Q: How does a nanobody grip a largely helical surface where nonpolar side chains, glycines and positively charged arginines lie close together? That is the problem at this site on the PTS system fructose subfamily IIA component from Acidithiobacillus.

The target sequence is: MNRIVLLTHSGLGRGFLSVLEHIYGAVPDAVELREIGADSDLEWEKAQLRQRIGQLAPGEALLILTDLFGATPTNIVPVEMLGARARMVTGVNLPMLLRALSRRDMPVQPWLDAVLAGAHEGIRAFPHKRGNFPS

The starting nanobody is: QVQLVESGGGLVQPGGSLRLSCAASGIDFALFAAGWYRQAPGKQRELVARSWPAGKLDYADSVKGRFTISRDNDKSTVYLQMNSLKPEDTAVYYCNIRGIDPDTFEEIDSWGQGTQVTVSS

The predicted pose of the binder on its target:
């Protein structure tokens, strides 16, 4: 059971969930949201994340998707608890999230690899490089 | 390529029942909204029912209580059970599959060729 925590600055995570509602009709059960705002109790949020990771059920895995490396939502993740069943990826984008959902049935490491690949494959620069143009 | 194969249409008497099926291939079906539209002669196409990946169901007011949409993700198939059929249900019924392909990130909006449903005494 691969599950996803979307951990972002206030406003951004809700935006991602709104898009998931549009695509899927509701937010998929596998997605959990935690937003960090100016008034958040950071010690409380850290404790909640420790509890969430520490209470993983047998066969459960968790992927924490954060918005910005070096910013508060990422910095409160208890990295000492990350390992085989709890992973973090920073710099979430919509392709990353969609791939994380579509490949939930994979074992954790291949799942993480697919998620990272999706994040990059969904980014295109325009105009296309000369060799990629149709014609 | 997304391919949709529709079946189950036909001629039926008022009050009768039909079950439409649409088998999809070329996509990870479970991730897509799947539904049925219909178009009667001289009218615009309208949504009949839609099954969302997260389990939400939409129905047109005119079919609520009579039609039931369901999906079988293992068989990549969406069904429309049509009970208590009326002459005004006469139309060509189209399967539609819609969503975003998570491998290409392209929007999919694919339609079947349509199956005729005729309700006539």
């Amino acid at each position: 059971m691969n599950r996803i925590v979307l951990l972002t600055h206030s406003g951004l995570g809700r935006g991602f969930l709104s898009v998931l509602e549009h695509i899927y009709g509701a937010v998929p059960d596998a997605v959990e949201l935690r937003e960090i705002g100016a008034d958040s109790d950071l010690e409380w949020e850290k404790a909640q994340l420790r509890q969430r990771i520490g209470q993983l059920a047998p066969g459960e895995a968790l992927l924490i998707l954060t918005d910005l490396f070096g910013a508060t939502p990422t910095n409160i993740v208890p990295v000492e608890m990350l390992g085989a069943r709890a992973r973090m990826v920073t710099g979430v984008n919509l392709p990353m999230l969609l791939r994380a959902l579509s490949r939930r049935d994979m074992p954790v490491q291949p799942w993480l690899d697919a998620v990272l690949a999706g994040a990059h494959e969904g980014i295109r620069a325009f105009p296309h490089k000369r060799g990629n143009f149709p014609s | 390529q997304v391919q949709l194969v529709e079946s189950g249409g036909g001629l039926v008497q008022p009050g009768g029942s039909l079950r439409l099926s649409c088998a999809a291939s070329g996509i990870d079906f479970a991730l897509f909204a799947a539904g049925w539209y219909r178009q009667a002669p001289g009218k615009q196409r309208e949504l009949v029912a839609r099954s969302w990946p997260a389990g939400k169901l939409d129905y047109a007011d005119s079919v609520k209580g009579r039609f039931t949409i369901s999906r079988d993700n293992d068989k990549s198939t969406v069904y429309l059970q049509m009970n208590s059929l009326k002459p005004e249900d006469t139309a060509v019924y189209y399967c539609n599959i819609r969503g975003i392909d998570p491998d290409t990130f392209e929007e999919i909006d694919s339609w079947g060729q349509g199956t005729q449903v005729t309700v006539s005494s």

A: It reaches the site with its three binding loops, CDR1, CDR2 and CDR3. All structures and binding outcomes here are computed, not measured. Numbering runs sequentially along each chain, without an antibody scheme. Each round edits the template, meaning the best binder so far.

Q: Does Asp103 to Gly make the binder stickier?

A: No, it is predicted to be less sticky. Asp103, in CDR3, forms a salt bridge with target Arg103. Glycine cannot supply that charge, a likely reason for the loss, and the variant has no reliable placement.

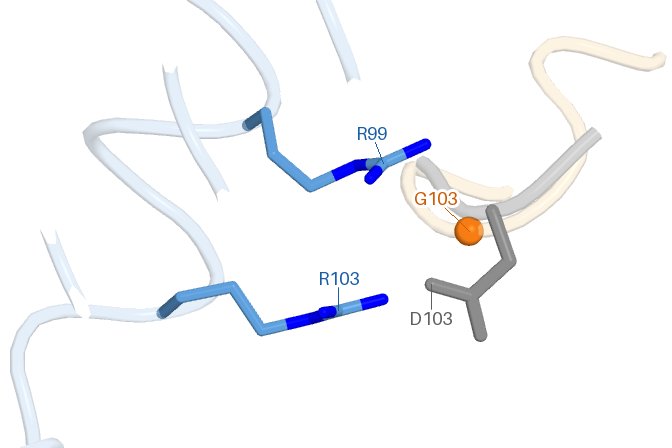
Asp103 to Gly, with the old side chain gray, the new residue orange, and target Arg99 and Arg103 blue. In every panel, a dashed line is a polar contact in that particular model; a bond that most other predictions lack is treated as absent in the text.

Q: What do Leu31 to Asn and Phe105 to Ala together do to binding?

A: They greatly impair predicted binding. Leu31 in CDR1 rests against target Ser102, while Phe105 in CDR3 covers target Pro95, Gly118, Glu121 and Gly122. Both edits remove nonpolar surface, but the resulting arrangement is uncertain and neither can be blamed alone.

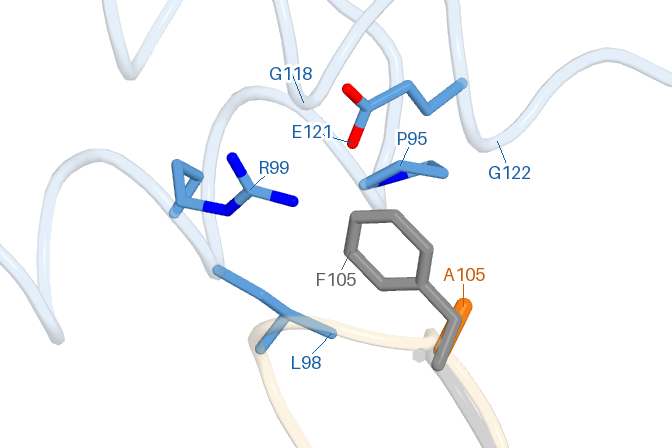
Phe105 to Ala, near target Pro95, Gly118, Glu121 and Gly122.

Q: Is binding gained or reduced with Leu31 to Tyr plus Pro53 to Leu?

A: Sharply reduced, in the prediction. In the template, Leu31 meets target Ser102, and Pro53 in CDR2 lies against target Tyr24. The variant gives no trustworthy contacts, and the two effects cannot be separated.

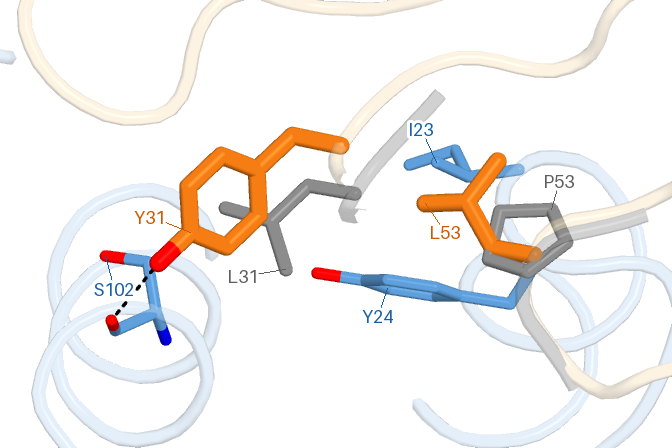
Pro53 to Leu and Leu31 to Tyr, with target Ile23, Tyr24 and Ser102.

Q: Does Phe105 to Ile make it stickier?

A: No, the prediction is far less sticky, with no dependable docking. Isoleucine is still hydrophobic, so shape probably matters: a flat ring can lie close to the helix at target Gly118 and Gly122, where no side chains intervene.

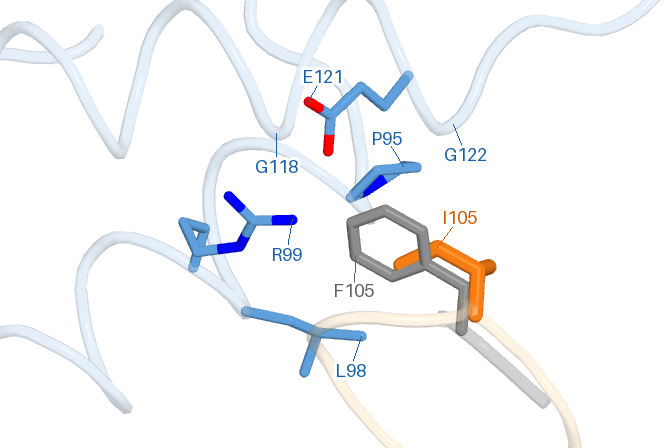
Phe105 to Ile, beside target Pro95, Gly118 and Gly122.

Q: Explain what Pro102 to Arg does.

A: It impairs modelled binding. This CDR3 position keeps its backbone hydrogen bond to target Arg99 and its contact with Ser102, and arginine adds a hydrogen bond to that serine's backbone. However, it also lies against target Arg103. Repulsion between like charges, or losing proline's rigidity, may outweigh the new bond.

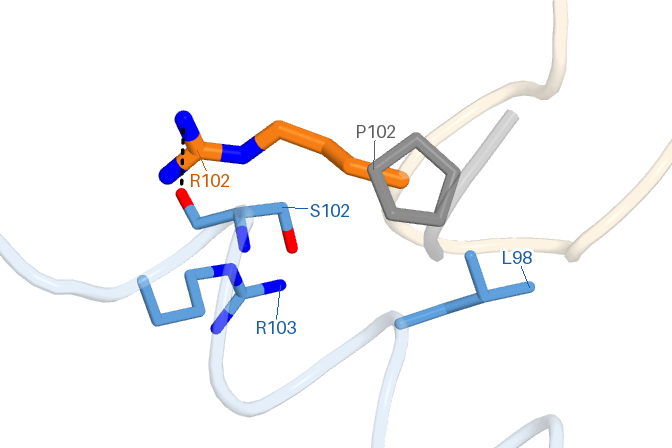
Pro102 to Arg, with target Leu98, Ser102 and Arg103.

Q: Is binding gained or reduced with Trp52 to Thr?

A: Predicted binding is greatly reduced. Trp52 in CDR2 spans target Ile23, Tyr24 and Gly25. Threonine is probably too small to cover that stretch, though where the variant sits is unclear.

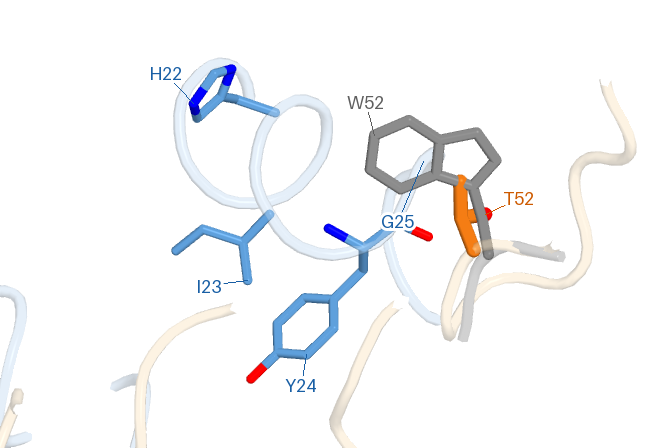
Trp52 to Thr, overlaid on the template's pose beside target Ile23, Tyr24 and Gly25.

Q: Does Pro53 to Arg make the binder stickier?

A: No, it is computed to be much less sticky, and no convincing complex emerges. A compact ring against target Tyr24 becomes a long, charged chain, which may disturb both that contact and the loop's shape. The starting design remains the template.

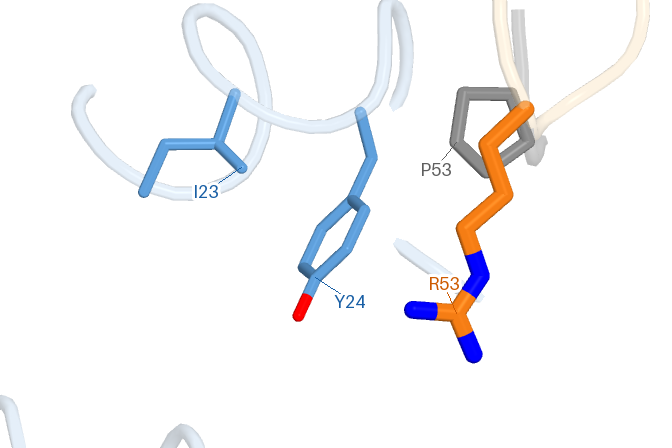
Pro53 to Arg, near target Ile23 and Tyr24.

Q: What does Ala54 to Thr do to binding?

A: It enhances predicted binding, and Thr54 enters the template. Alanine, in CDR2, touches target Tyr24 and Ala26 and shares a backbone-to-backbone hydrogen bond with Tyr24. Threonine keeps both neighbours, also bonds to that backbone, and reaches target Pro28. The extra reach plausibly explains the gain.

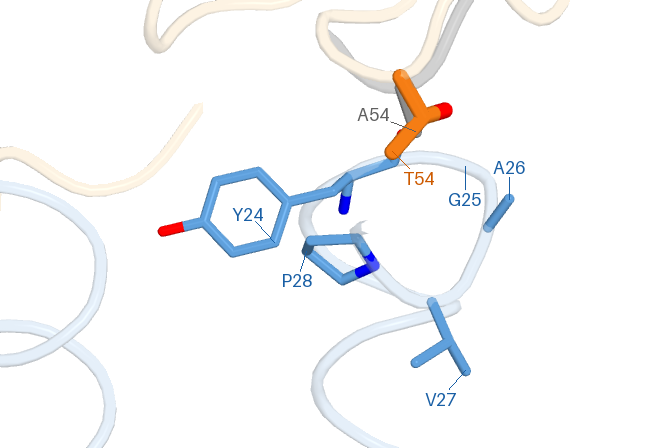
Ala54 to Thr, with target Tyr24, Ala26 and Pro28.

Q: Is binding gained or reduced with Asp103 to Tyr?

A: Reduced, as modelled. In this template, Asp103 has a backbone hydrogen bond to target Arg99 as well as its salt bridge with Arg103. Tyrosine touches and hydrogen-bonds to target Arg103 but loses both earlier interactions. A neutral partner seems a poor substitute for an opposite charge.

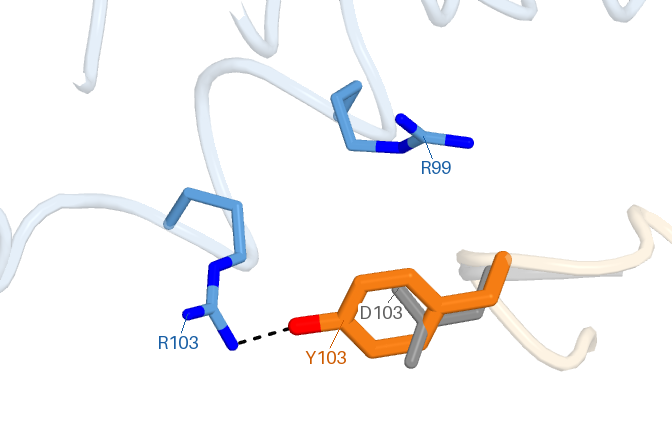
Asp103 to Tyr, beside target Arg99 and Arg103.

Q: Does Phe105 to Thr make it stickier?

A: No, less sticky is the prediction. The template's ring contacts target Pro95, Leu98, Gly118, Glu121 and Gly122, of which threonine keeps only Pro95. Binder Pro102 picks up target Leu98, apparently too little to compensate.

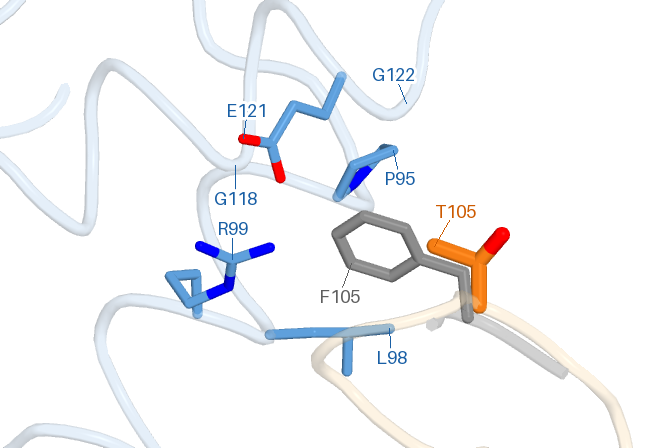
Phe105 to Thr, with target Pro95, Leu98, Gly118 and Gly122.

Q: Explain what Phe105 to Asp does.

A: It severely impairs computed binding and leaves the binder's position unresolved. The ring's broad contact is probably lost, and a carboxylate would face a mostly nonpolar patch bordered by negatively charged target Glu121.

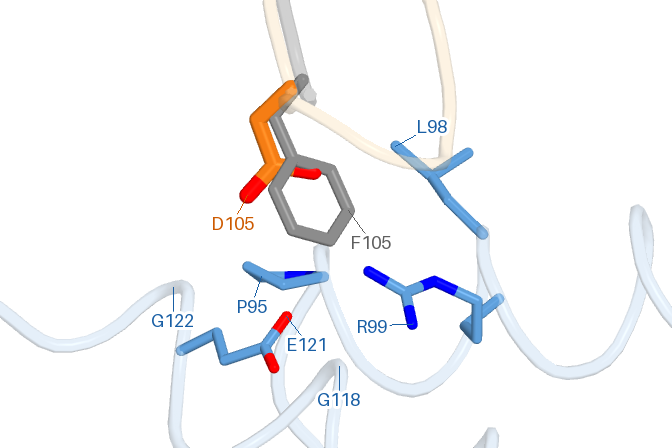
Phe105 to Asp, near target Pro95, Leu98 and Glu121.

Q: Is binding gained or reduced with Thr54 to Arg?

A: Greatly reduced, by prediction. Threonine fits against target Tyr24, Ala26 and Pro28. Arginine's length and charge may not suit that nonpolar surface, but there is no credible bound structure to confirm this.

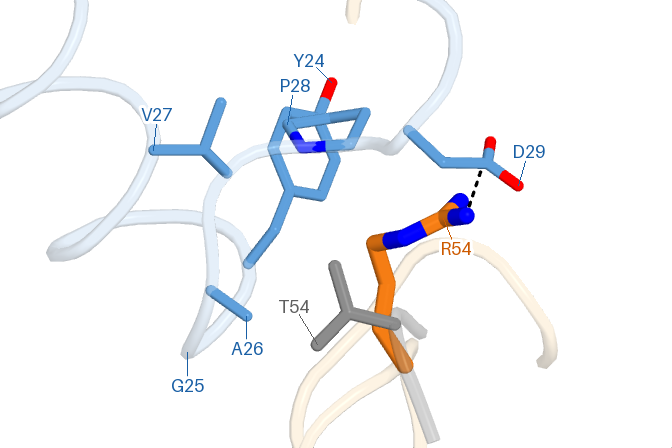
Thr54 to Arg, beside target Tyr24, Ala26, Pro28 and Asp29.

Q: Does Phe105 to Trp make the binder stickier?

A: No, it is expected to be less sticky. Tryptophan retains target Pro95, Leu98, Gly118 and Gly122, and trades Glu121 for Arg99. Such similar contacts do not readily explain the loss.

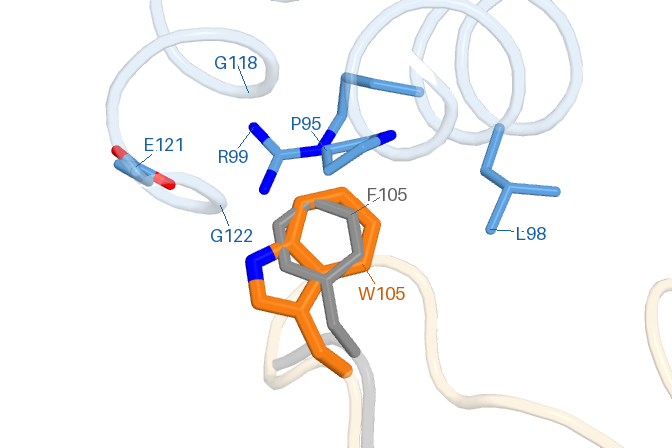
Phe105 to Trp, with target Pro95, Leu98, Arg99 and Glu121.

Q: What does Leu31 to Trp do to binding?

A: It enhances modelled binding, so Trp31 joins Thr54 in the template. Leucine only grazes target Tyr24 and Ser102, whereas tryptophan lies against both and against Leu101. Its broad ring appears to fill space that leucine leaves open.

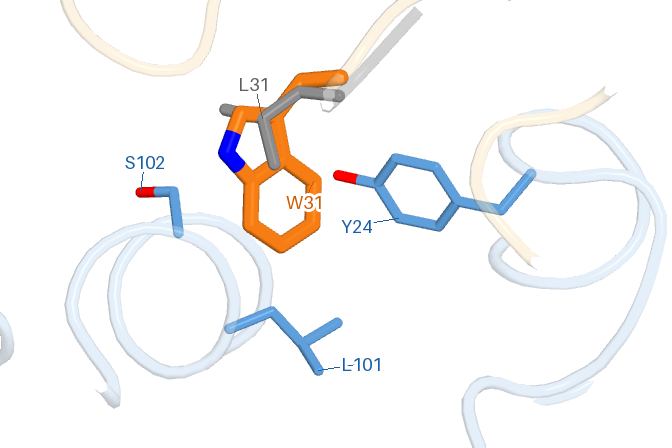
Leu31 to Trp, near target Tyr24, Leu101 and Ser102.

Q: Is binding gained or reduced with Pro53 to Ile plus Thr54 to Pro?

A: Predicted binding is reduced, and the template stays. Ile53 still touches target Tyr24. Pro54, which has no hydrogen-bond donor, keeps only target Ala26, losing Pro28, Tyr24 and the bond to the latter's backbone.

Elsewhere, binder Trp52 leaves target Ile23, and binder Pro102 loses its bond to target Arg99 while gaining contact with Leu98. New hydrogen bonds from binder Ile100 and Asp103 to target Tyr24 and Ser102, respectively, seem not to compensate. Either edit could be responsible.

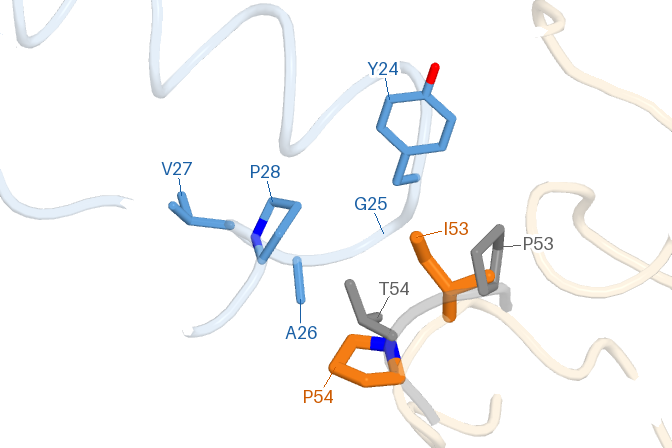
Thr54 to Pro and Pro53 to Ile, with target Tyr24, Ala26 and Pro28.

Q: Do Thr54 to Phe and Glu106 to Tyr make it stickier?

A: Yes, it is predicted to be stickier, and both enter the template. Phe54 gives up threonine's hydrogen bond and its contact with target Ala26, but rests against Tyr24 and Pro28, rings that generally suit an aromatic partner. Binder position 106, in CDR3, has no persistent target contact before or after.

The backbones of binder Ile100 and Pro102 gain hydrogen bonds to target Tyr24 and Ser102, respectively. Pro102 also meets target Leu98 but loses its bond to Arg99. Binder Trp31 leaves target Ser102, and binder Phe105 leaves target Glu121. The gain may reflect this resettling, and neither edit can take sole credit.

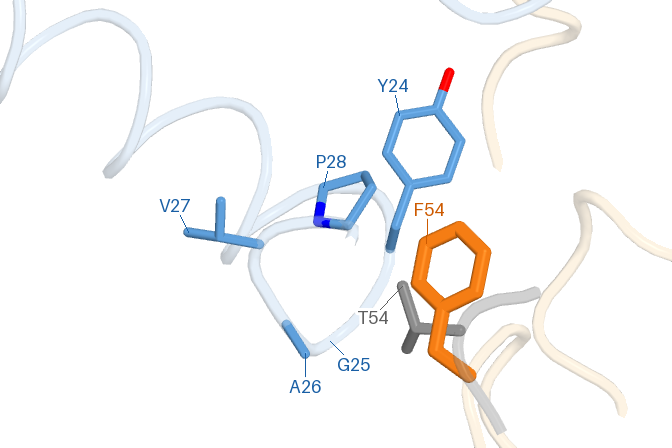
Thr54 to Phe, beside target Tyr24, Ala26 and Pro28.

Q: Which design comes out best overall?

A: The one carrying Trp31, Phe54 and Tyr106. Its predicted binding is far better than the starting design's, and its interface is modelled with confidence.

Its sequence is: QVQLVESGGGLVQPGGSLRLSCAASGIDFAWFAAGWYRQAPGKQRELVARSWPFGKLDYADSVKGRFTISRDNDKSTVYLQMNSLKPEDTAVYYCNIRGIDPDTFYEIDSWGQGTQVTVSS

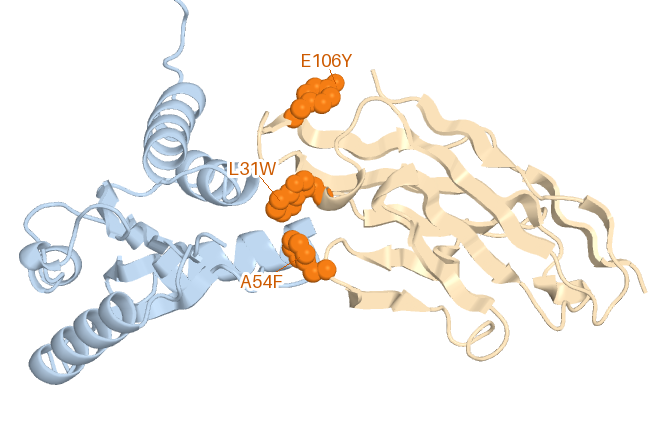
The whole final complex, with the target pale blue, the binder pale orange, and side chains that differ from the start as orange spheres.

Q: So what does this target want from a binder?

A: The predictions favor surrounding target Tyr24 with rings: binder Trp31, which also reaches target Leu101, then Trp52, Pro53 and Phe54. At position 54, both favored residues reach target Pro28, though phenylalanine is supported only alongside Tyr106.

In CDR3, they favor Phe105 over target Pro95, Leu98 and Gly118, Pro102 beside target Ser102, and a negatively charged Asp103, which pairs with target Arg99 and Arg103 in the best design. Binder Ile100 adds contact with target Ile23 and a backbone bond to Tyr24, although no edit tests it.

They disfavor arginine at binder positions 53, 54 and 102, shrinking Trp52, and removing the charge of Asp103. Phe105 appears especially particular, since the branched, polar, acidic and larger aromatic replacements all lower predicted binding.